A minibinder against a DPANN flavin reductase family protein

The binder covers a surface of strands, short helices and loops on a flavin reductase family protein from the DPANN group. This surface offers exposed backbone, nonpolar side chains and some positive charge. All structures and binding effects described here are predicted by computation, not measured.

Target sequence: MASVYQPRQVVLVTSRDEAEIMGRKQKKDNIITVAWHTPLSHNPFLYGIAIGKTRFSRQLIDNSRVFAVNFIGEHLKDAAVKAGTVSGMHTDKFAYCGLTKKECEKIDAPRIGEACAWIECEVVEAIETGDHIFYVGRVVNSVAEKNEKRLFQLGGMAFTTTRE

Starting binder sequence: SFPKLFSLLIGGSPGVSPELLDVAESVGLYDWNSEFGDSDLEKLLEAAKEHSPEVAEEVISILRQFENDPRVKEHYNLAEVIEKFLAQ

Co-folded model of the target and the binder:
Amino acid sequence: MASVYQPRQVVLVTSRDEAEIMGRKQKKDNIITVAWHTPLSHNPFLYGIAIGKTRFSRQLIDNSRVFAVNFIGEHLKDAAVKAGTVSGMHTDKFAYCGLTKKECEKIDAPRIGEACAWIECEVVEAIETGDHIFYVGRVVNSVAEKNEKRLFQLGGMAFTTTRE
Amino acid sequence: SFPKLFSLLIGGSPGVSPELLDVAESVGLYDWNSEFGDSDLEKLLEAAKEHSPEVAEEVISILRQFENDPRVKEHYNLAEVIEKFLAQ
């Protein structure tokens, strides 16, 4: 049964940081599917996301203090499901999901070439909210590429979009 | 295949009991705020055990269907997840 707080828009959050493997540092990129996100303020321009405490992307965001929110059209449903069903620790998610990796303009993080819009955020607060961390990001860049019908979750594997 | 495993764990398919769906919801599998991994399967199994032996057996049965699937093994070690759970 779907929770009372659905439907929710589904976005892809992207992040990058150095990970140390066997004493060697290397950059690691990740994509996570996020339905728990919201605009928070106009001035300063703030945007929030809630990430599970044990997720690889949370570790990356904690260290890098930046993240991008990629707003996606309905046609990217299968990519969003794939991104949400595996860990980025062991998988190149851009290749796995069939998504084009591009670079953010202001922060050191990847962005999704197929996104209809994206925002680039610098973390200003990280608040423990039970089993999630709620990140408050200051939006340092906001870009709209194209107008598409957005992706929304209804619960479980059910998704929908807008009428227009 | 791998998307089929996830769909069986959280979908409303005929092969998944209402009780398993309730347990999956309780551990946040419907939140889409995550990247799913072995630790989420461990949480699901523990919550299923707390609910009933029948639901725990249902989860194990689903995992065993995929434990040797090469595409699933690229992302999960289902045999180890099951073994660690049963060793408790």
């Amino acid at each position: 049964m779907a929770s009372v707080y659905q439907p929710r828009q589904v976005v892809l959050v992207t992040s990058r940081d150095e990970a140390e493997i066997m004493g060697r540092k290397q950059k690691k990129d990740n994509i996570i599917t996020v339905a728990w996100h919201t605009p928070l303020s106009h001035n300063p321009f703030l945007y929030g996301i809630a990430i599970g405490k044990t997720r690889f992307s949370r570790q990356l965001i904690d260290n890098s203090r930046v993240f991008a929110v990629n707003f996606i059209g309905e046609h990217l449903k299968d990519a969003a499901v794939k991104a949400g069903t595996v860990s980025g620790m062991h998988t190149d998610k851009f290749a796995y999901c069939g998504l084009t990796k591009k670079e953010c303009e202001k922060i050191d993080a990847p962005r999704i070439g197929e996104a209809c819009a994206w925002i680039e955020c610098e973390v200003v607060e990280a608040i423990e909210t039970g089993d999630h961390i709620f990140y408050v990001g200051r939006v340092v860049n906001s870009v709209a590429e194209k107008n598409e019908k957005r992706l929304f979750q209804l619960g479980g594997m059910a998704f929908t979009t807008t009428r227009e | 295949s791998f998307p089929k495993l996830f769909s069986l764990l959280i979908g409303g398919s005929p092969g998944v009991s209402p009780e398993l769906l309730d347990v999956a919801e309780s551990v946040g599998l419907y939140d889409w705020n995550s990247e799913f991994g072995d630790s989420d399967l461990e949480k699901l199994l523990e919550a299923a055990k707390e609910h009933s032996p029948e639901v725990a057996e249902e989860v194990i049965s689903i995992l065993r269907q995929f434990e040797n699937d090469p595409r699933v093994k690229e992302h999960y070690n289902l045999a180890e997840v099951i073994e660690k759970f049963l060793a408790q």

The binder lays a loop, Tyr30 to Phe36, across the site, with helices adding contacts around it. Each step makes replacements in the reference, the best design so far, which is initially the starting binder.

Step 1 is D31N+F36Y. Binder Asp31 rests against target Trp36, and binder Phe36 shares a backbone hydrogen bond with target Gly84. The pair greatly underperforms the reference in silico. No reliable pose emerges, so neither the lost charge nor the added hydroxyl can be singled out.

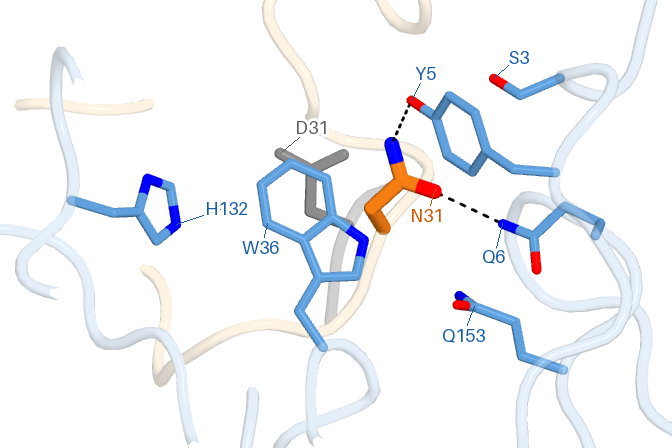
D31N, with the old side chain gray, the new one orange, and target residues including Trp36 and Gln153 blue. These views use one predicted model apiece and draw its polar contacts as dashes; the description keeps to bonds found in a majority of the models.

Step 2 takes F36Y alone, at the position whose backbone pairs with target Gly84. It is predicted to be very harmful. The binder again cannot be placed with confidence; perhaps this version of the loop has no room for the hydroxyl.

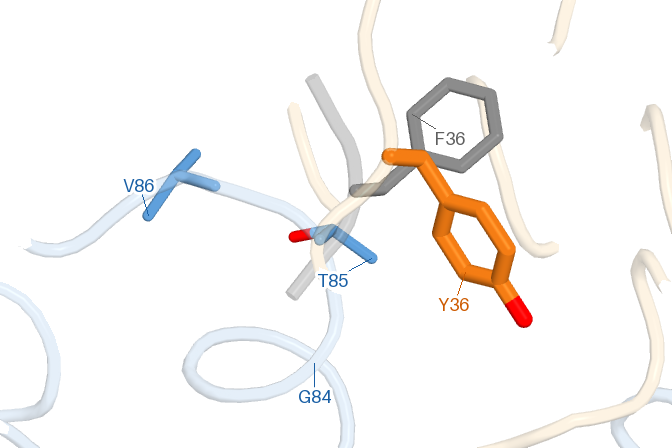
F36Y beside target Gly84, Thr85 and Val86.

Step 3 is W32F. Binder Trp32 nestles among target Thr33, Val81, Gly84, Thr85, Gln153, Met157 and Phe159. Its backbone pairs with target Val34 and Ala35, and its side chain hydrogen-bonds to the backbone of target Gly156. The variant is a poorer predicted binder. Its pose is uncertain, but phenylalanine lacks the indole NH and probably underfills the pocket.

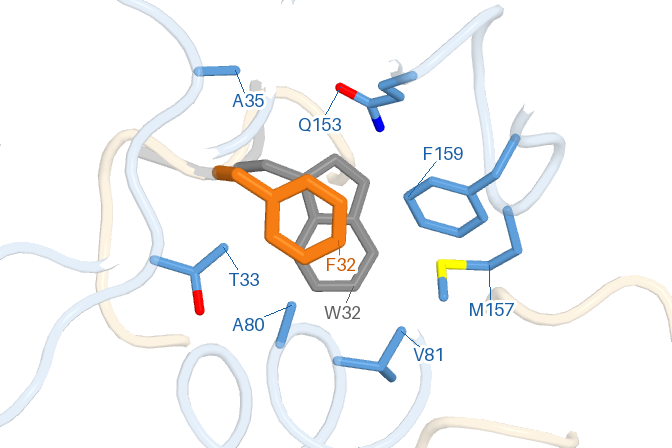
W32F among target Thr33, Val81, Gln153, Met157 and Phe159.

In step 4, Y30G removes a ring that lies against target Gly156. This outperforms the reference in silico and is carried forward. Binder Gly30 now makes a backbone hydrogen bond with that glycine, and further bonds link binder Asp31, Ser34 and Glu35 to target Gln153, Gly84 and Ser57, respectively. Glycine's small size and flexibility may let the loop settle closer.

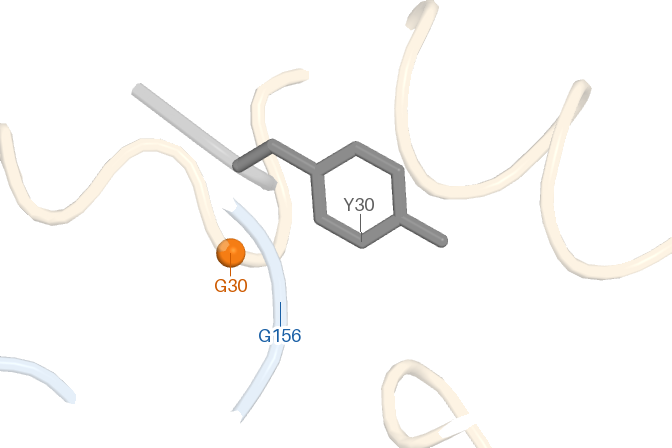
Y30G beside target Gly156.

Step 5, E25Y, alters a helical glutamate that hydrogen-bonds to target Ala2 and Ser3. The result is a far poorer predicted binder. With no dependable pose, the cause is unclear, though a bulky, uncharged ring may suit the target's amino terminus less than an acid does.

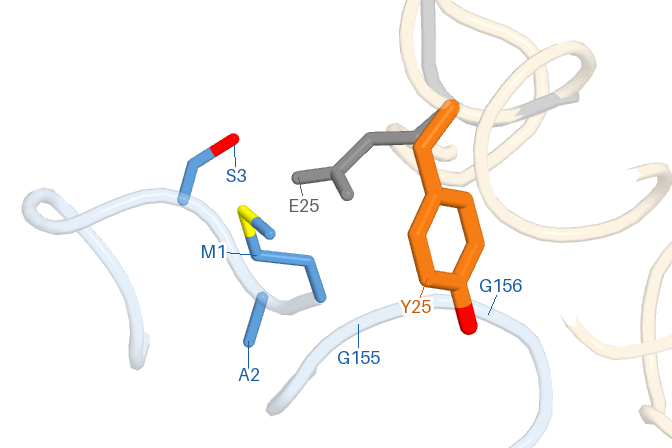
E25Y near target Met1, Ala2 and Ser3.

Step 6 is G37D, at a loop position with no steady target contact. It is predicted to be very helpful and joins the reference. Binder Asp37 only grazes target Ser87, while target Arg55 gains a hydrogen bond to the backbone of binder Glu35 and loses its packing with binder Phe36. These contacts hardly explain so large a gain. Aspartate may stiffen the loop or complement the positive charge of target Arg55 and Lys93.

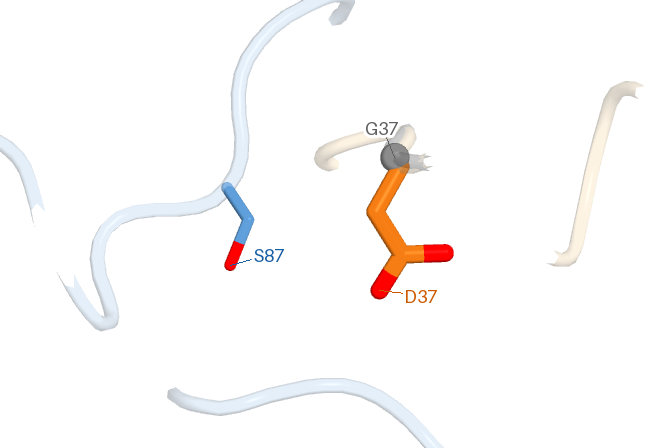
G37D beside target Ser87.

Step 7 applies F36Y to this reference, where binder Phe36 leans on target Thr85 and pairs its backbone with target Gly84 and Ser87. The variant is a better predicted binder and is kept. Tyrosine preserves those contacts, and binder Trp32 gains packing against target Gly156. The contrast with step 2 suggests that Y30G, G37D or both reshape the loop to accommodate the hydroxyl. A replacement's effect depends on its neighbours.

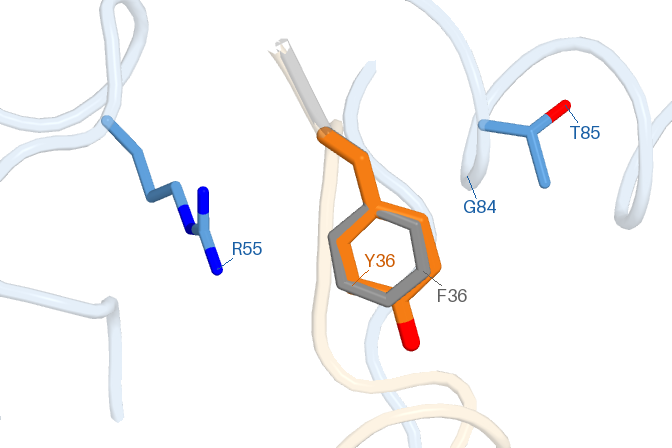
F36Y with target Arg55, Gly84 and Thr85.

In step 8, R71E reverses the charge of a helical residue that has no lasting contact with the target. The change is predicted to be harmless but brings no gain, so the reference stands. Binder Glu71 merely brushes target Tyr96, and is probably too peripheral for its charge to matter.

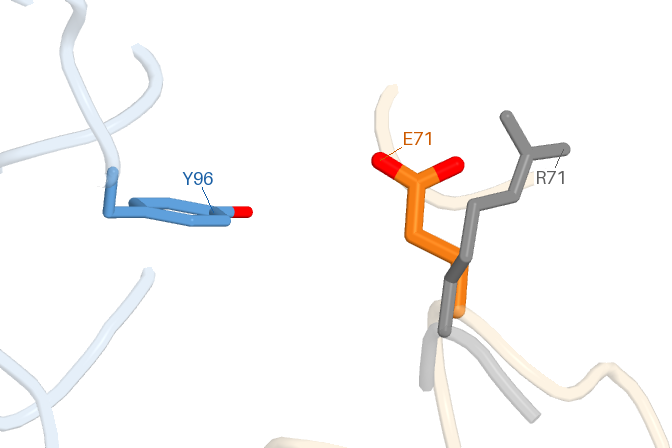
R71E near target Tyr96.

Step 9 is F6H+G30Q. Binder Phe6 sits against target Thr85, and binder Gly30 pairs with the backbone of target Gly156. Together they underperform in silico by a wide margin. Both contacts survive, but binder Asp31 trades its bond to target Gln153 for bonds to target Tyr5 and Gln6, and binder Ser34 loses target Gly84. Glutamine may shift the loop, or histidine may be too polar; their effects cannot be separated.

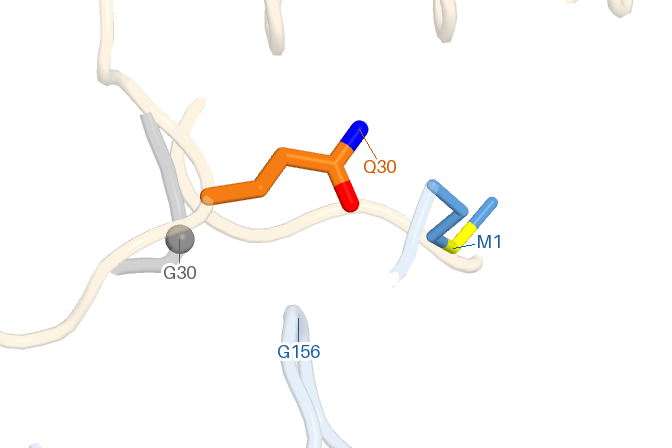
G30Q with target Met1 and Gly156.

Step 10, I10F, enlarges a side chain touching target Gly156 and Met157. The variant performs about level with the reference in silico and is not adopted. Phenylalanine covers the same residues, suggesting that this patch accepts either nonpolar shape without rewarding extra bulk.

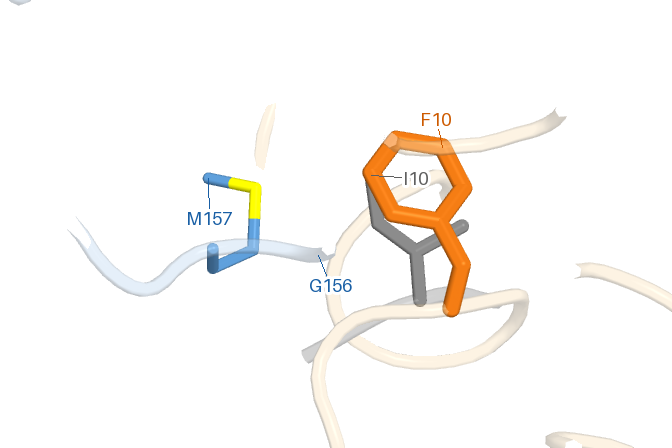
I10F beside target Gly156 and Met157.

Step 11 is S7V+D40E. Binder Ser7 just reaches target Met157, while binder Asp40 forms a salt bridge with target Arg55. The combination is predicted to be very harmful. No trustworthy pose is available to explain it. The longer acid might misalign the salt bridge, or the branched valine might strain its helix.

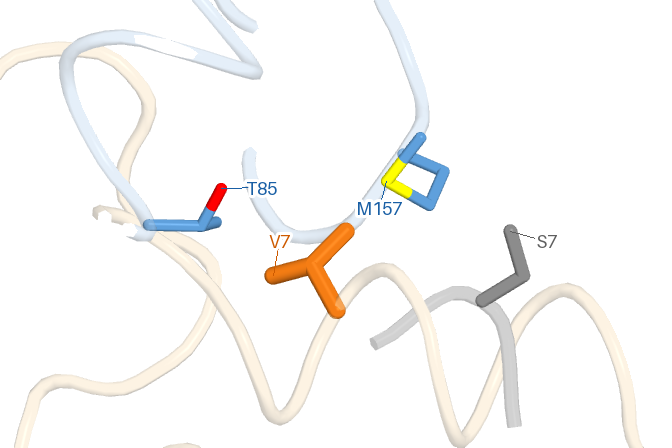
S7V, laid onto the earlier design's pose, near target Thr85 and Met157.

Step 12 is F2T+N33M. Binder Phe2 contacts target Val81 and Thr85. Binder Asn33 lies against target Val34 and Trp36, hydrogen-bonding to target His132 and the backbone of target Ala35, Trp36 and Ala50. A much poorer predicted binder results. Binder Thr2 still packs, now against target Thr85 and Val86, but binder Met33 only skims target Thr33. Losing the asparagine's bonds is the likelier cause, although this pair cannot establish that.

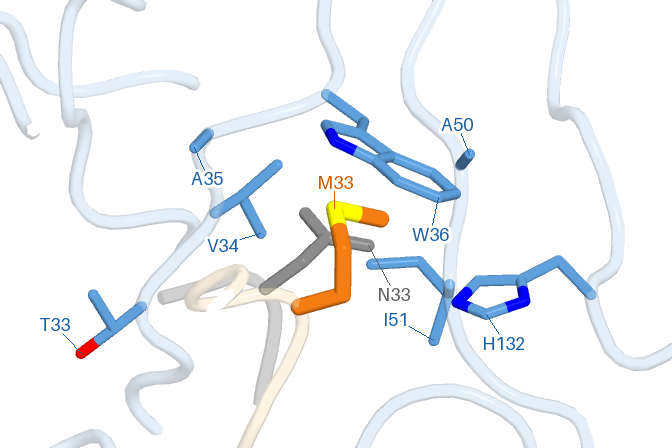
N33M among target Thr33, Ala35, Trp36, Ala50 and His132.

Step 13 is S7L+S34Q. Binder Ser7 lightly touches target Met157; binder Ser34 pairs its backbone with target Thr33 and bonds through its hydroxyl to the backbone of target Gly84. This variant underperforms in silico. Leucine packs against target Met157, while glutamine keeps the backbone pairing but exchanges target Gly84 for Arg55. Serine's short reach may seat the loop better, though leucine could share the blame.

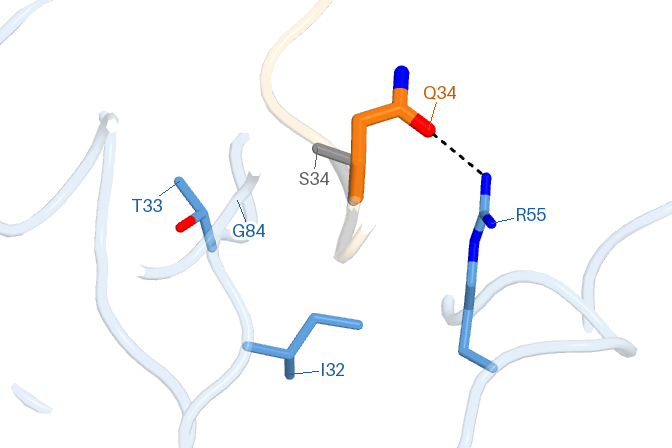
S34Q with target Ile32, Thr33, Arg55 and Gly84.

Step 14 is F2V+H75F. Binder Phe2 rests on target Val81 and Thr85, and binder His75 meets target Val86, Thr91 and Tyr96, with a hydrogen bond to the threonine. The pair is predicted to be helpful and enters the reference. Valine contacts target Thr85 and Val86, and phenylalanine keeps the histidine's packing partners without the hydrogen bond. The patch around target Val86 may prefer nonpolar cover, but neither replacement can be credited alone.

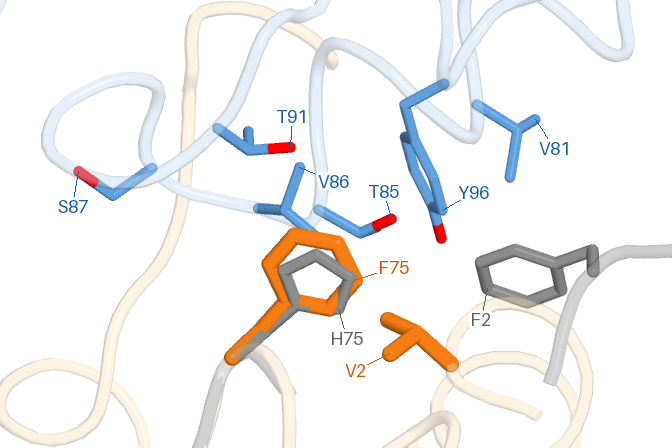
F2V+H75F around target Val81, Thr85, Val86, Thr91 and Tyr96.

Step 15 takes N33M alone. Binder Asn33 still lies on target Trp36 and bonds to target His132 and the nearby backbone. The replacement is predicted to be strongly harmful. Methionine retains the packing but none of those hydrogen bonds, and binder Glu35 loses its backbone bond to target Arg55. This supports the reading of step 12: the site seems to need an amide that both donates and accepts hydrogen bonds.

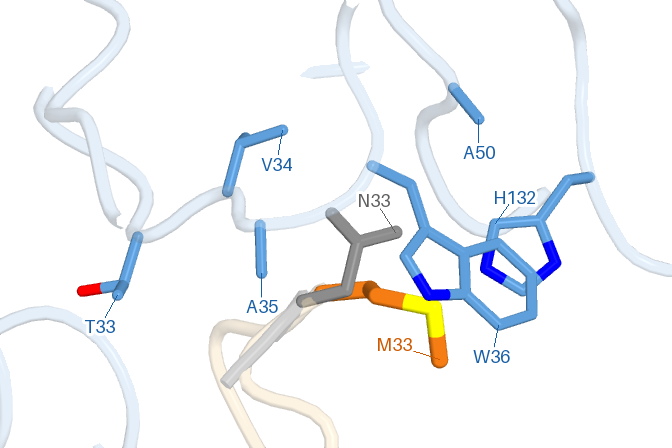
N33M with target Ala35, Trp36, Ala50 and His132.

Step 16, E25D, shortens an acid that now only grazes target Met1 and Ser3. It is an equally good predicted binder, or nearly so, and the reference is unchanged. Binder Asp25 keeps faint contact with target Met1. Read with step 5, this suggests that charge or modest size matters more here than exact reach.

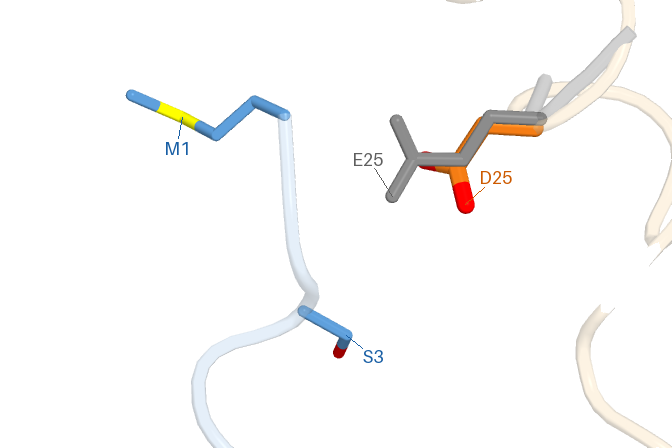
E25D near target Met1 and Ser3.

The best design overall is that of step 14, carrying F2V+Y30G+F36Y+G37D+H75F. It far outperforms the start in silico, and its interface is modelled with confidence.

Final binder sequence: SVPKLFSLLIGGSPGVSPELLDVAESVGLGDWNSEYDDSDLEKLLEAAKEHSPEVAEEVISILRQFENDPRVKEFYNLAEVIEKFLAQ

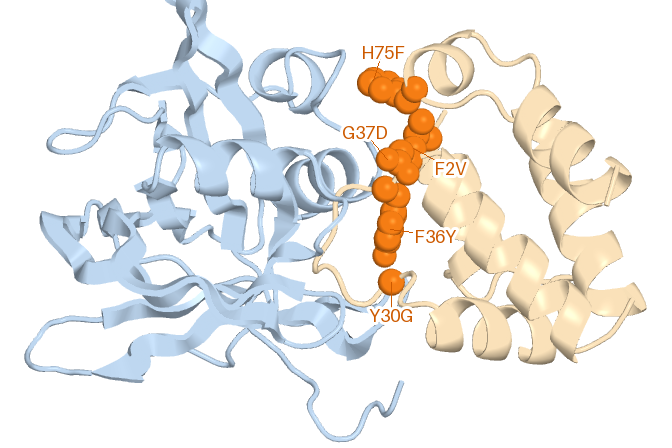
The whole final complex, with the target pale blue, the binder pale orange, and side chains that differ from the start as orange spheres.

The predictions favor a binder whose central loop fits closely against the target's exposed backbone. Binder Trp32 fills the pocket around target Val81, Met157 and Phe159, and binder Asn33 bonds to target His132 and the neighbouring backbone. Binder Glu35 and Asp40 form salt bridges with target Lys93 and Arg55, respectively, though neither is varied alone. The loop does best with glycine at position 30, aspartate at 37 and probably serine at 34, and in that setting tyrosine is preferred at 36.

Around the loop, the favored design places nonpolar side chains at binder positions 2, 6, 10 and 75, covering target Thr85, Val86, Tyr96 and Met157. The predictions argue against a smaller ring at binder position 32, methionine at 33, tyrosine in place of the acid at 25, and tyrosine at 36 in the starting loop.